# Fitting a minibinder to a receiver domain

How can a helical binder cover exposed hydrophobic side chains while satisfying the polar groups around them? That is the problem posed by this site on a response regulator receiver domain-containing protein from Bacteroidota, where aromatic rings and isoleucines lie among lysines, glutamates and glutamines.

Target: MKNLKMILIEDDSKKIDDIRIYVTTKLKFPDFTVKESYQSGVKEILTNDYDLLLLDMSIPTFDKTPFESGGHYEKFGGYKVLKEIVRKKRPIKTILITMFDDFGESDISITLSQIDQSLAEQFAGLYLGSVFYNARENKWQEDLKRIIEEV

Starting binder, 91 residues: MSEEERRRLIEREIRILAALAEGGITDEEAKPLIARAARFFAENFGGRTYEQLRADLYRRYRERLEASRGPFRPFSAFVLLLLDLYIEFNQ

Computed backbone of the complex, before any changes:
Amino acid sequence: MKNLKMILIEDDSKKIDDIRIYVTTKLKFPDFTVKESYQSGVKEILTNDYDLLLLDMSIPTFDKTPFESGGHYEKFGGYKVLKEIVRKKRPIKTILITMFDDFGESDISITLSQIDQSLAEQFAGLYLGSVFYNARENKWQEDLKRIIEEV
Amino acid sequence: MSEEERRRLIEREIRILAALAEGGITDEEAKPLIARAARFFAENFGGRTYEQLRADLYRRYRERLEASRGPFRPFSAFVLLLLDLYIEFNQ
């Protein structure tokens, strides 16, 4: 079994807990770090080495505190993270894990499939794919495991 | 214009342009979509002329195709140009 050092950039507490528990206890990858914003995630990646990045598309600009909300959500913050780590020569194999299957209004939208395909082409060999997360189901677990097994 | 209204306009335009491009795009087909995006943003967000935006978007489009690690369809380049534009105008 490979030992993969993983980082998750995600701010939703339930999603964090679901992913952390599954990855560390069921998939047996105990080396698992969480950052909750664009700023802290990029800073961590620039200062420490990781084998796999698990990444949400919509994340806040900076960490929440008891006195601050963390700024606004950047709808494509995950895309910004991926661009920045490549620009800074810190490429990490990346899996997108998102609760959204489109990014816009329902009648005319940019789908997760369109973004996923574009990222896979732009970042071939680095971007591994996307997983649709739904808290009421566990299909995302099977999808995530499948992609991780190809690392 | 409020930041929220600006965000909604950009998201709507990205969605419309992506829908128009969804059928697969050659480099020649990308040109009018880039021109439409440049015109939309020049008309709705100040600071650059249509010609400046169009030239910048074509440069980014060409650089993205040239920097591709493998086969890269013009539609995929266009989607990422729209994301880049969204990010830039939401700074």

All structures and outcomes here are computed by a model, not measured in an assay. Each round edits the parent, the best binder so far.

## Helix 4, helix 1 and the nearby loops

Round 1. Does D84L compromise binding?

Prediction: Yes, binding is compromised. On binder helix 4, D84 hydrogen-bonds to target Y79 and forms a salt bridge with target K83. Leucine can do neither, which may be why the variant finds no reliable pose.

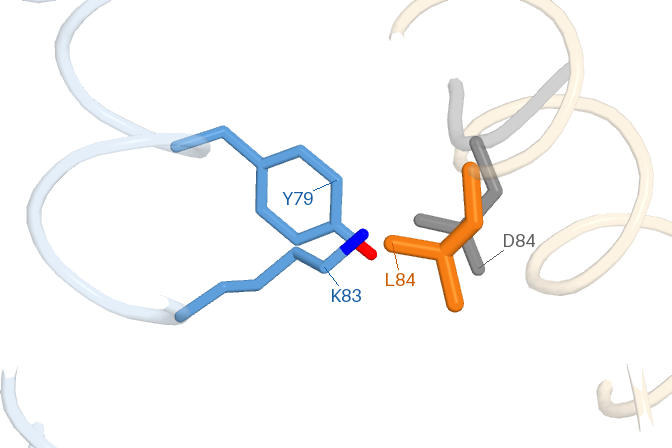
D84L laid onto the parent's pose, with the old side chain gray, the new one orange and target Y79 and K83 blue. Throughout, dashed lines are the polar contacts of just the one model drawn; only those that persist from model to model count as bonds in the text.

Round 2. Which binds more tightly, the E22Y variant or the parent?

Prediction: The parent does. The binder's loop residue E22 only grazes target Q114, and the tyrosine variant cannot be placed with confidence. So light a contact does not explain the loss.

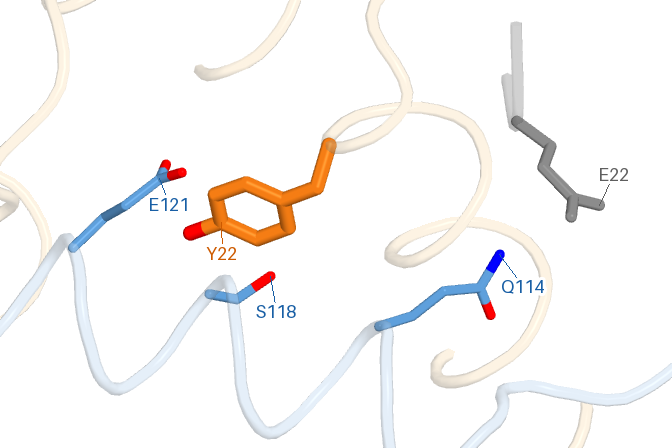
E22Y laid onto the parent's pose, near target Q114, S118 and E121.

Round 3. Is the D84F variant a weaker or stronger partner?

Prediction: Weaker, it appears. Its pose is uncertain, but phenylalanine, like leucine, cannot replace the aspartate's polar bonds to target Y79 and K83.

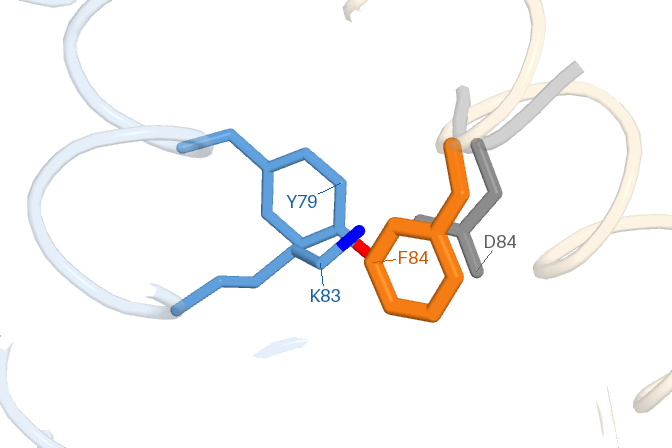
D84F laid onto the parent's pose, beside target Y79 and K83.

Round 4. Does R15V compromise binding?

Prediction: Yes, it does. On binder helix 1, R15 lies against target I108 and S109 and hydrogen-bonds to the I108 backbone. Valine's side chain cannot make that bond, but without a dependable pose the cause stays open.

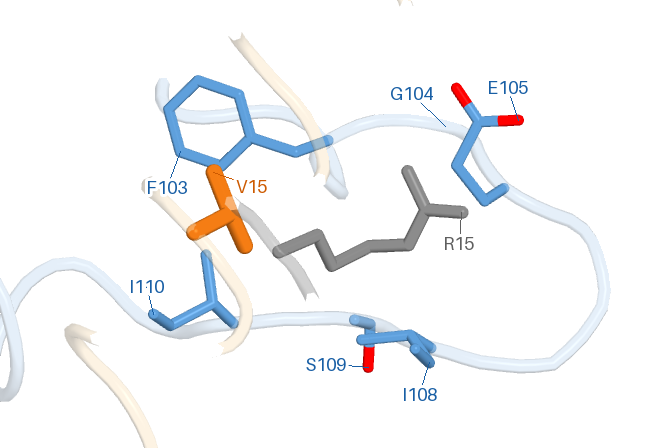
R15V near target I108, S109 and I110.

Round 5. Compare the parent with a variant carrying S76R and L80I: which binds more tightly?

Prediction: The parent. On binder helix 4, S76 touches target S118 and hydrogen-bonds to target E121, while binder L80 rests against target Y79, S118 and Q122. The variant has no convincing placement. Arginine may crowd the site, though either edit could be responsible.

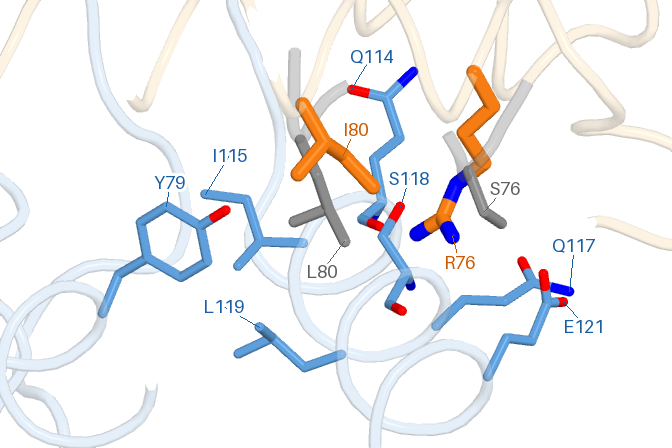
S76R and L80I laid onto the parent's pose, near target Y79, S118 and E121.

Round 6. Do F72N and L83M together make a weaker or stronger partner?

Prediction: Stronger, it appears, and both edits carry forward. Binder loop residue F72 lies against target E121 and Q122, whereas asparagine only skims target Q117 and E121. On helix 4, methionine keeps leucine's contacts with target F76 and Y79 and also reaches target M57 and I115. Its flexible chain may suit this hydrophobic patch, but neither edit can be credited alone.

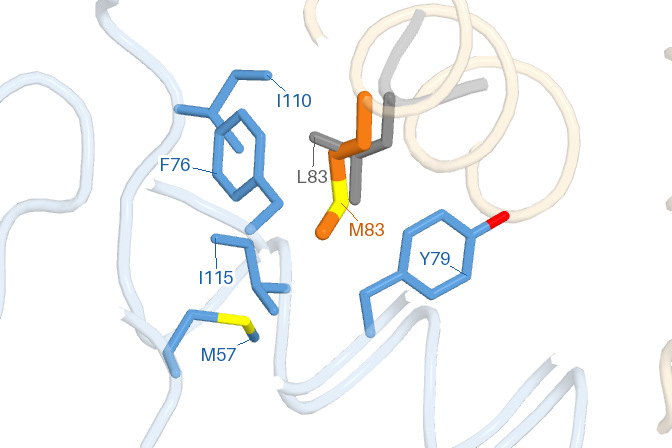
L83M among target M57, F76, Y79 and I115.

Round 7. Does R15G compromise binding?

Prediction: No, it strengthens it, and R15G is kept. In this parent, binder R15 forms a salt bridge with target D107; glycine merely brushes target I108 and S109. These contacts do not explain the gain. Since valine fares worse, albeit in an earlier parent, the target loop may disfavor branching close to the binder's backbone.

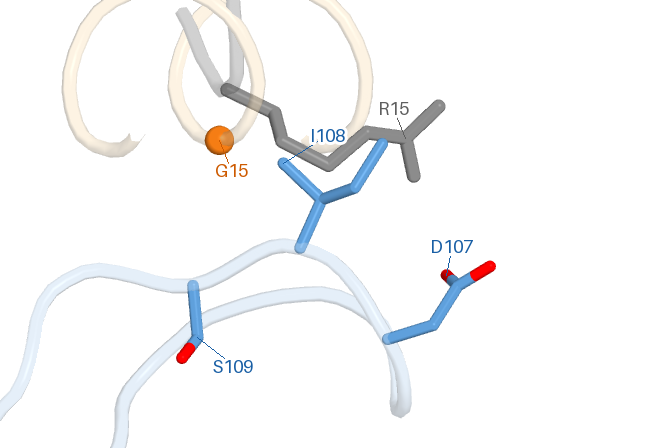
R15G beside target D107, I108 and S109.

## Helix 3

Round 8. Which binds more tightly, the R64L variant or the parent?

Prediction: The variant, by a wide margin, and it becomes the parent. Binder R64 hydrogen-bonds to target Y79 but brings its positive charge close to target K83. Leucine makes only glancing contact with target Y79 and Q122, so the gain plausibly comes from relieving repulsion. Elsewhere, binder E11 gains a hydrogen bond to the target's E105 backbone, and binder E22 gains one to target Q114.

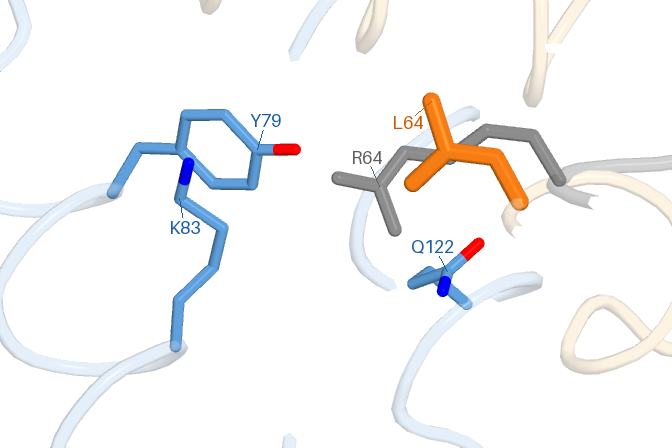
R64L near target Y79, K83 and Q122.

## The face of helix 4 and its neighbors

Round 9. Is the M83F variant a weaker or stronger partner?

Prediction: Much weaker, it appears. Phenylalanine keeps methionine's contacts with target F76, Y79 and I115 and adds target I110. However, binder I14 loses its contact with that isoleucine, and binder R8 and E11 lose their bonds to target E105. The rigid ring may nudge helix 1 out of place.

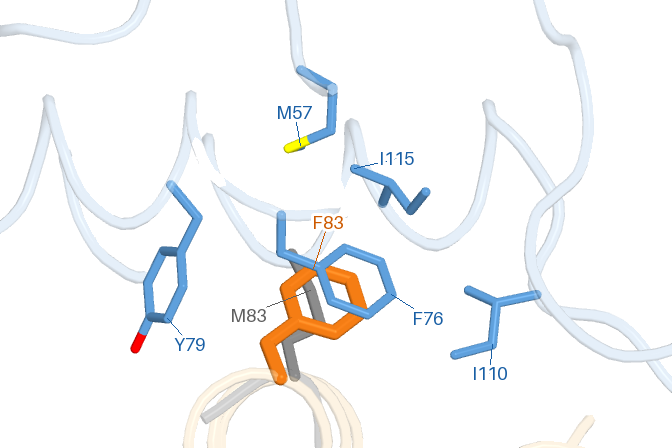
M83F among target F76, Y79, I110 and I115.

Round 10. Does S76L compromise binding?

Prediction: Yes, severely. Leucine still touches target S118 and E121, reaches target Q117 and adds a backbone hydrogen bond with target S118. But serine's hydrogen bond to target E121 is gone, as are some helix 1 contacts. This polar spot probably has little room for a bulky hydrocarbon.

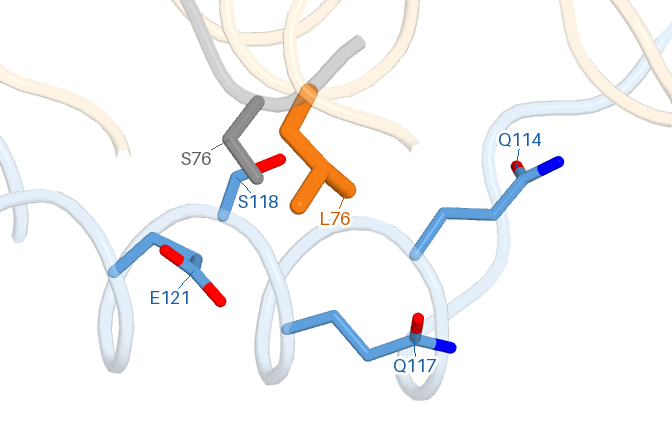
S76L beside target Q117, S118 and E121.

Round 11. Compare the S76T variant with the parent: which binds more tightly?

Prediction: The parent, by far. Threonine preserves serine's packing and its hydrogen bond to target E121, yet binder N72 and R73 lose their backbone hydrogen bonds to that glutamate. Even an extra methyl group seems to disturb the fit, suggesting that a hydroxyl alone is not enough.

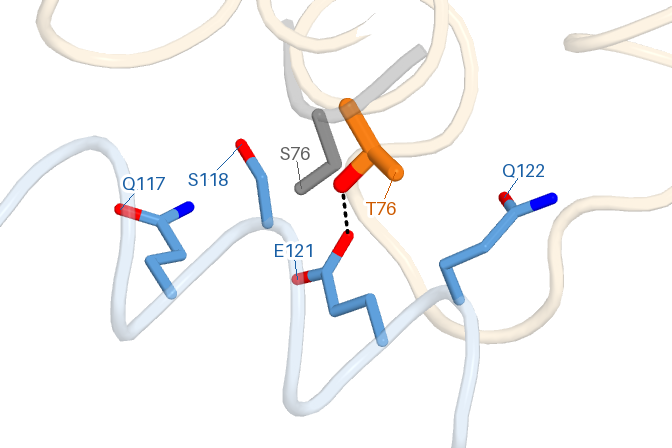
S76T beside target Q117, S118, E121 and Q122.

Round 12. Do L64G and F75L together make a weaker or stronger partner?

Prediction: Weaker, it appears. Binder F75 rests against target Q114 and Q117, while leucine there makes no lasting contact. On helix 3, glycine gives up a faint touch on target Y79 and may loosen the helix. Either edit could account for the loss.

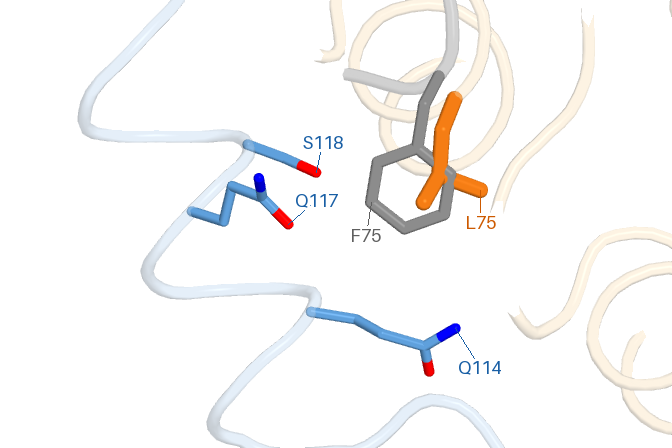
F75L near target Q114, Q117 and S118.

Round 13. Do P71A and D84P together compromise binding?

Prediction: Yes, greatly. The variant has no trustworthy pose. Binder loop residue P71 scarcely meets target E121, whereas binder D84 bonds to target Y79 and K83. Proline at 84 cannot make those bonds and tends to distort helices, making it the likelier cause, though the edits are not separated.

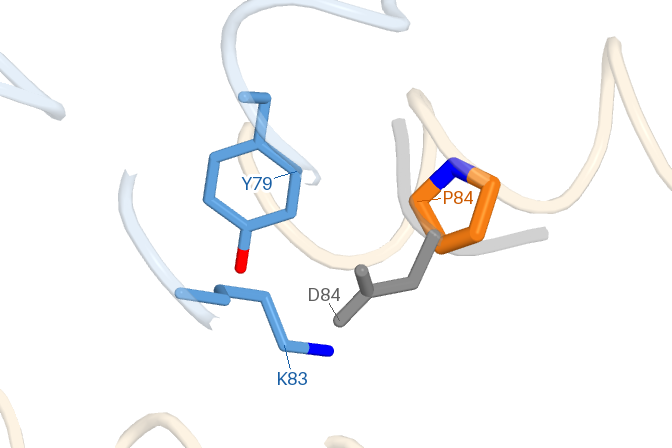
D84P beside target Y79 and K83.

Round 14. Which binds more tightly, the M83V variant or the parent?

Prediction: Neither; they look equivalent, so the parent stays. Valine keeps contact with target F76 and Y79 but falls short of target I115. Covering the aromatic pair may be enough here.

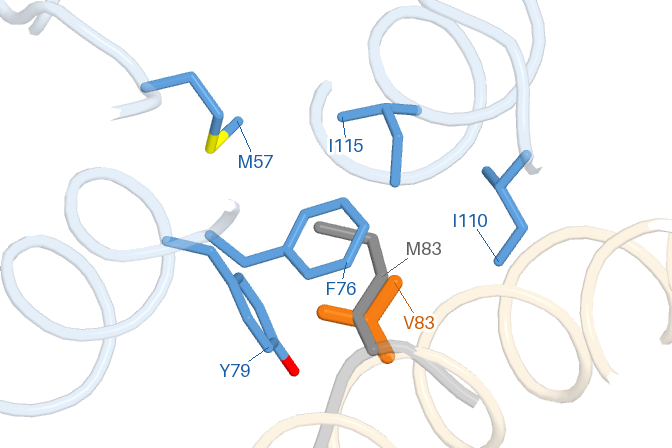
M83V near target F76, Y79 and I115.

Round 15. Do S76Y and V79Q together make a weaker or stronger partner?

Prediction: Far weaker, it appears. Tyrosine trades serine's hydrogen bond to target E121 for one to target Q117. Glutamine replaces valine's packing against target S118 with faint contacts to target I110, Q114 and S118. Crowding at binder position 76 would fit the other substitutions there, but V79Q may contribute.

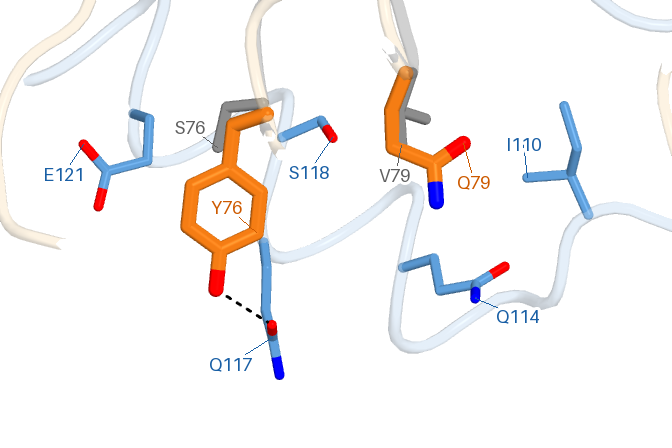
S76Y and V79Q near target I110, Q114, Q117, S118 and E121.

## Helix 1 and the target's loops

Round 16. Does E11D compromise binding?

Prediction: No, binding is about the same, and the parent stays. The shorter acid gives up packing against target K75 and G104 but keeps the salt bridge to that lysine and the hydrogen bond to the target's E105 backbone. It also sits near the negative charge of target E105, which loses its salt bridge with binder R8. The retained bonds apparently suffice.

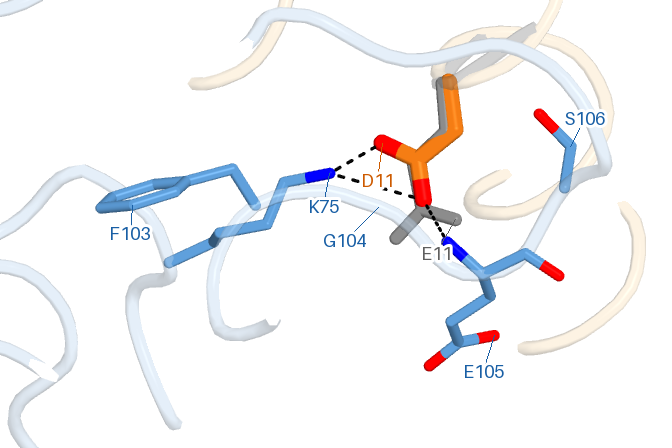
E11D near target K75, G104 and E105.

## The whole interface

The best design carries R15G, R64L, F72N and L83M, and is predicted to bind far better than the start.

Final binder: MSEEERRRLIEREIGILAALAEGGITDEEAKPLIARAARFFAENFGGRTYEQLRADLYRRYRELLEASRGPNRPFSAFVLLLMDLYIEFNQ

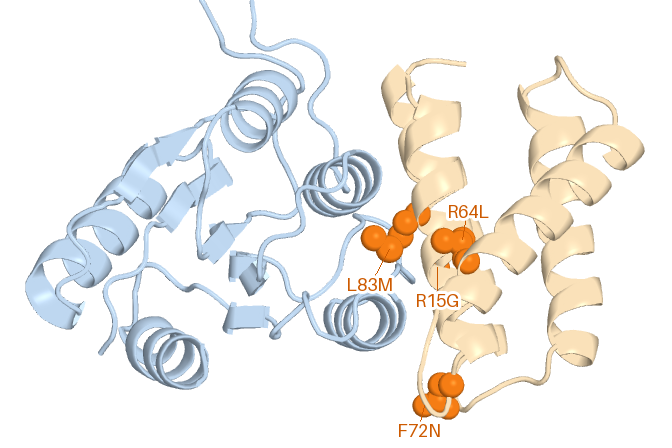
The final complex, with the target pale blue, the binder pale orange and side chains that differ from the start as orange spheres.

What does this target want from a binder? The predictions favor an interface carried by helix 4, with aspartate at binder position 84 to engage target Y79 and K83, and a small serine at position 76 facing target S118 and E121. At binder position 83, methionine or valine suits target F76 and Y79. Binder F75, V79, L80, Y86 and I87 supply further packing, though none is tested alone.

Beyond helix 4, the predictions accept either acid at binder position 11, opposite target K75. They favor glycine at position 15, and leucine over arginine at position 64, near target K83. They disfavor hydrophobic replacements for binder D84, an aromatic ring at 83, valine at 15, tyrosine at 22 and every enlargement tried at 76, even threonine.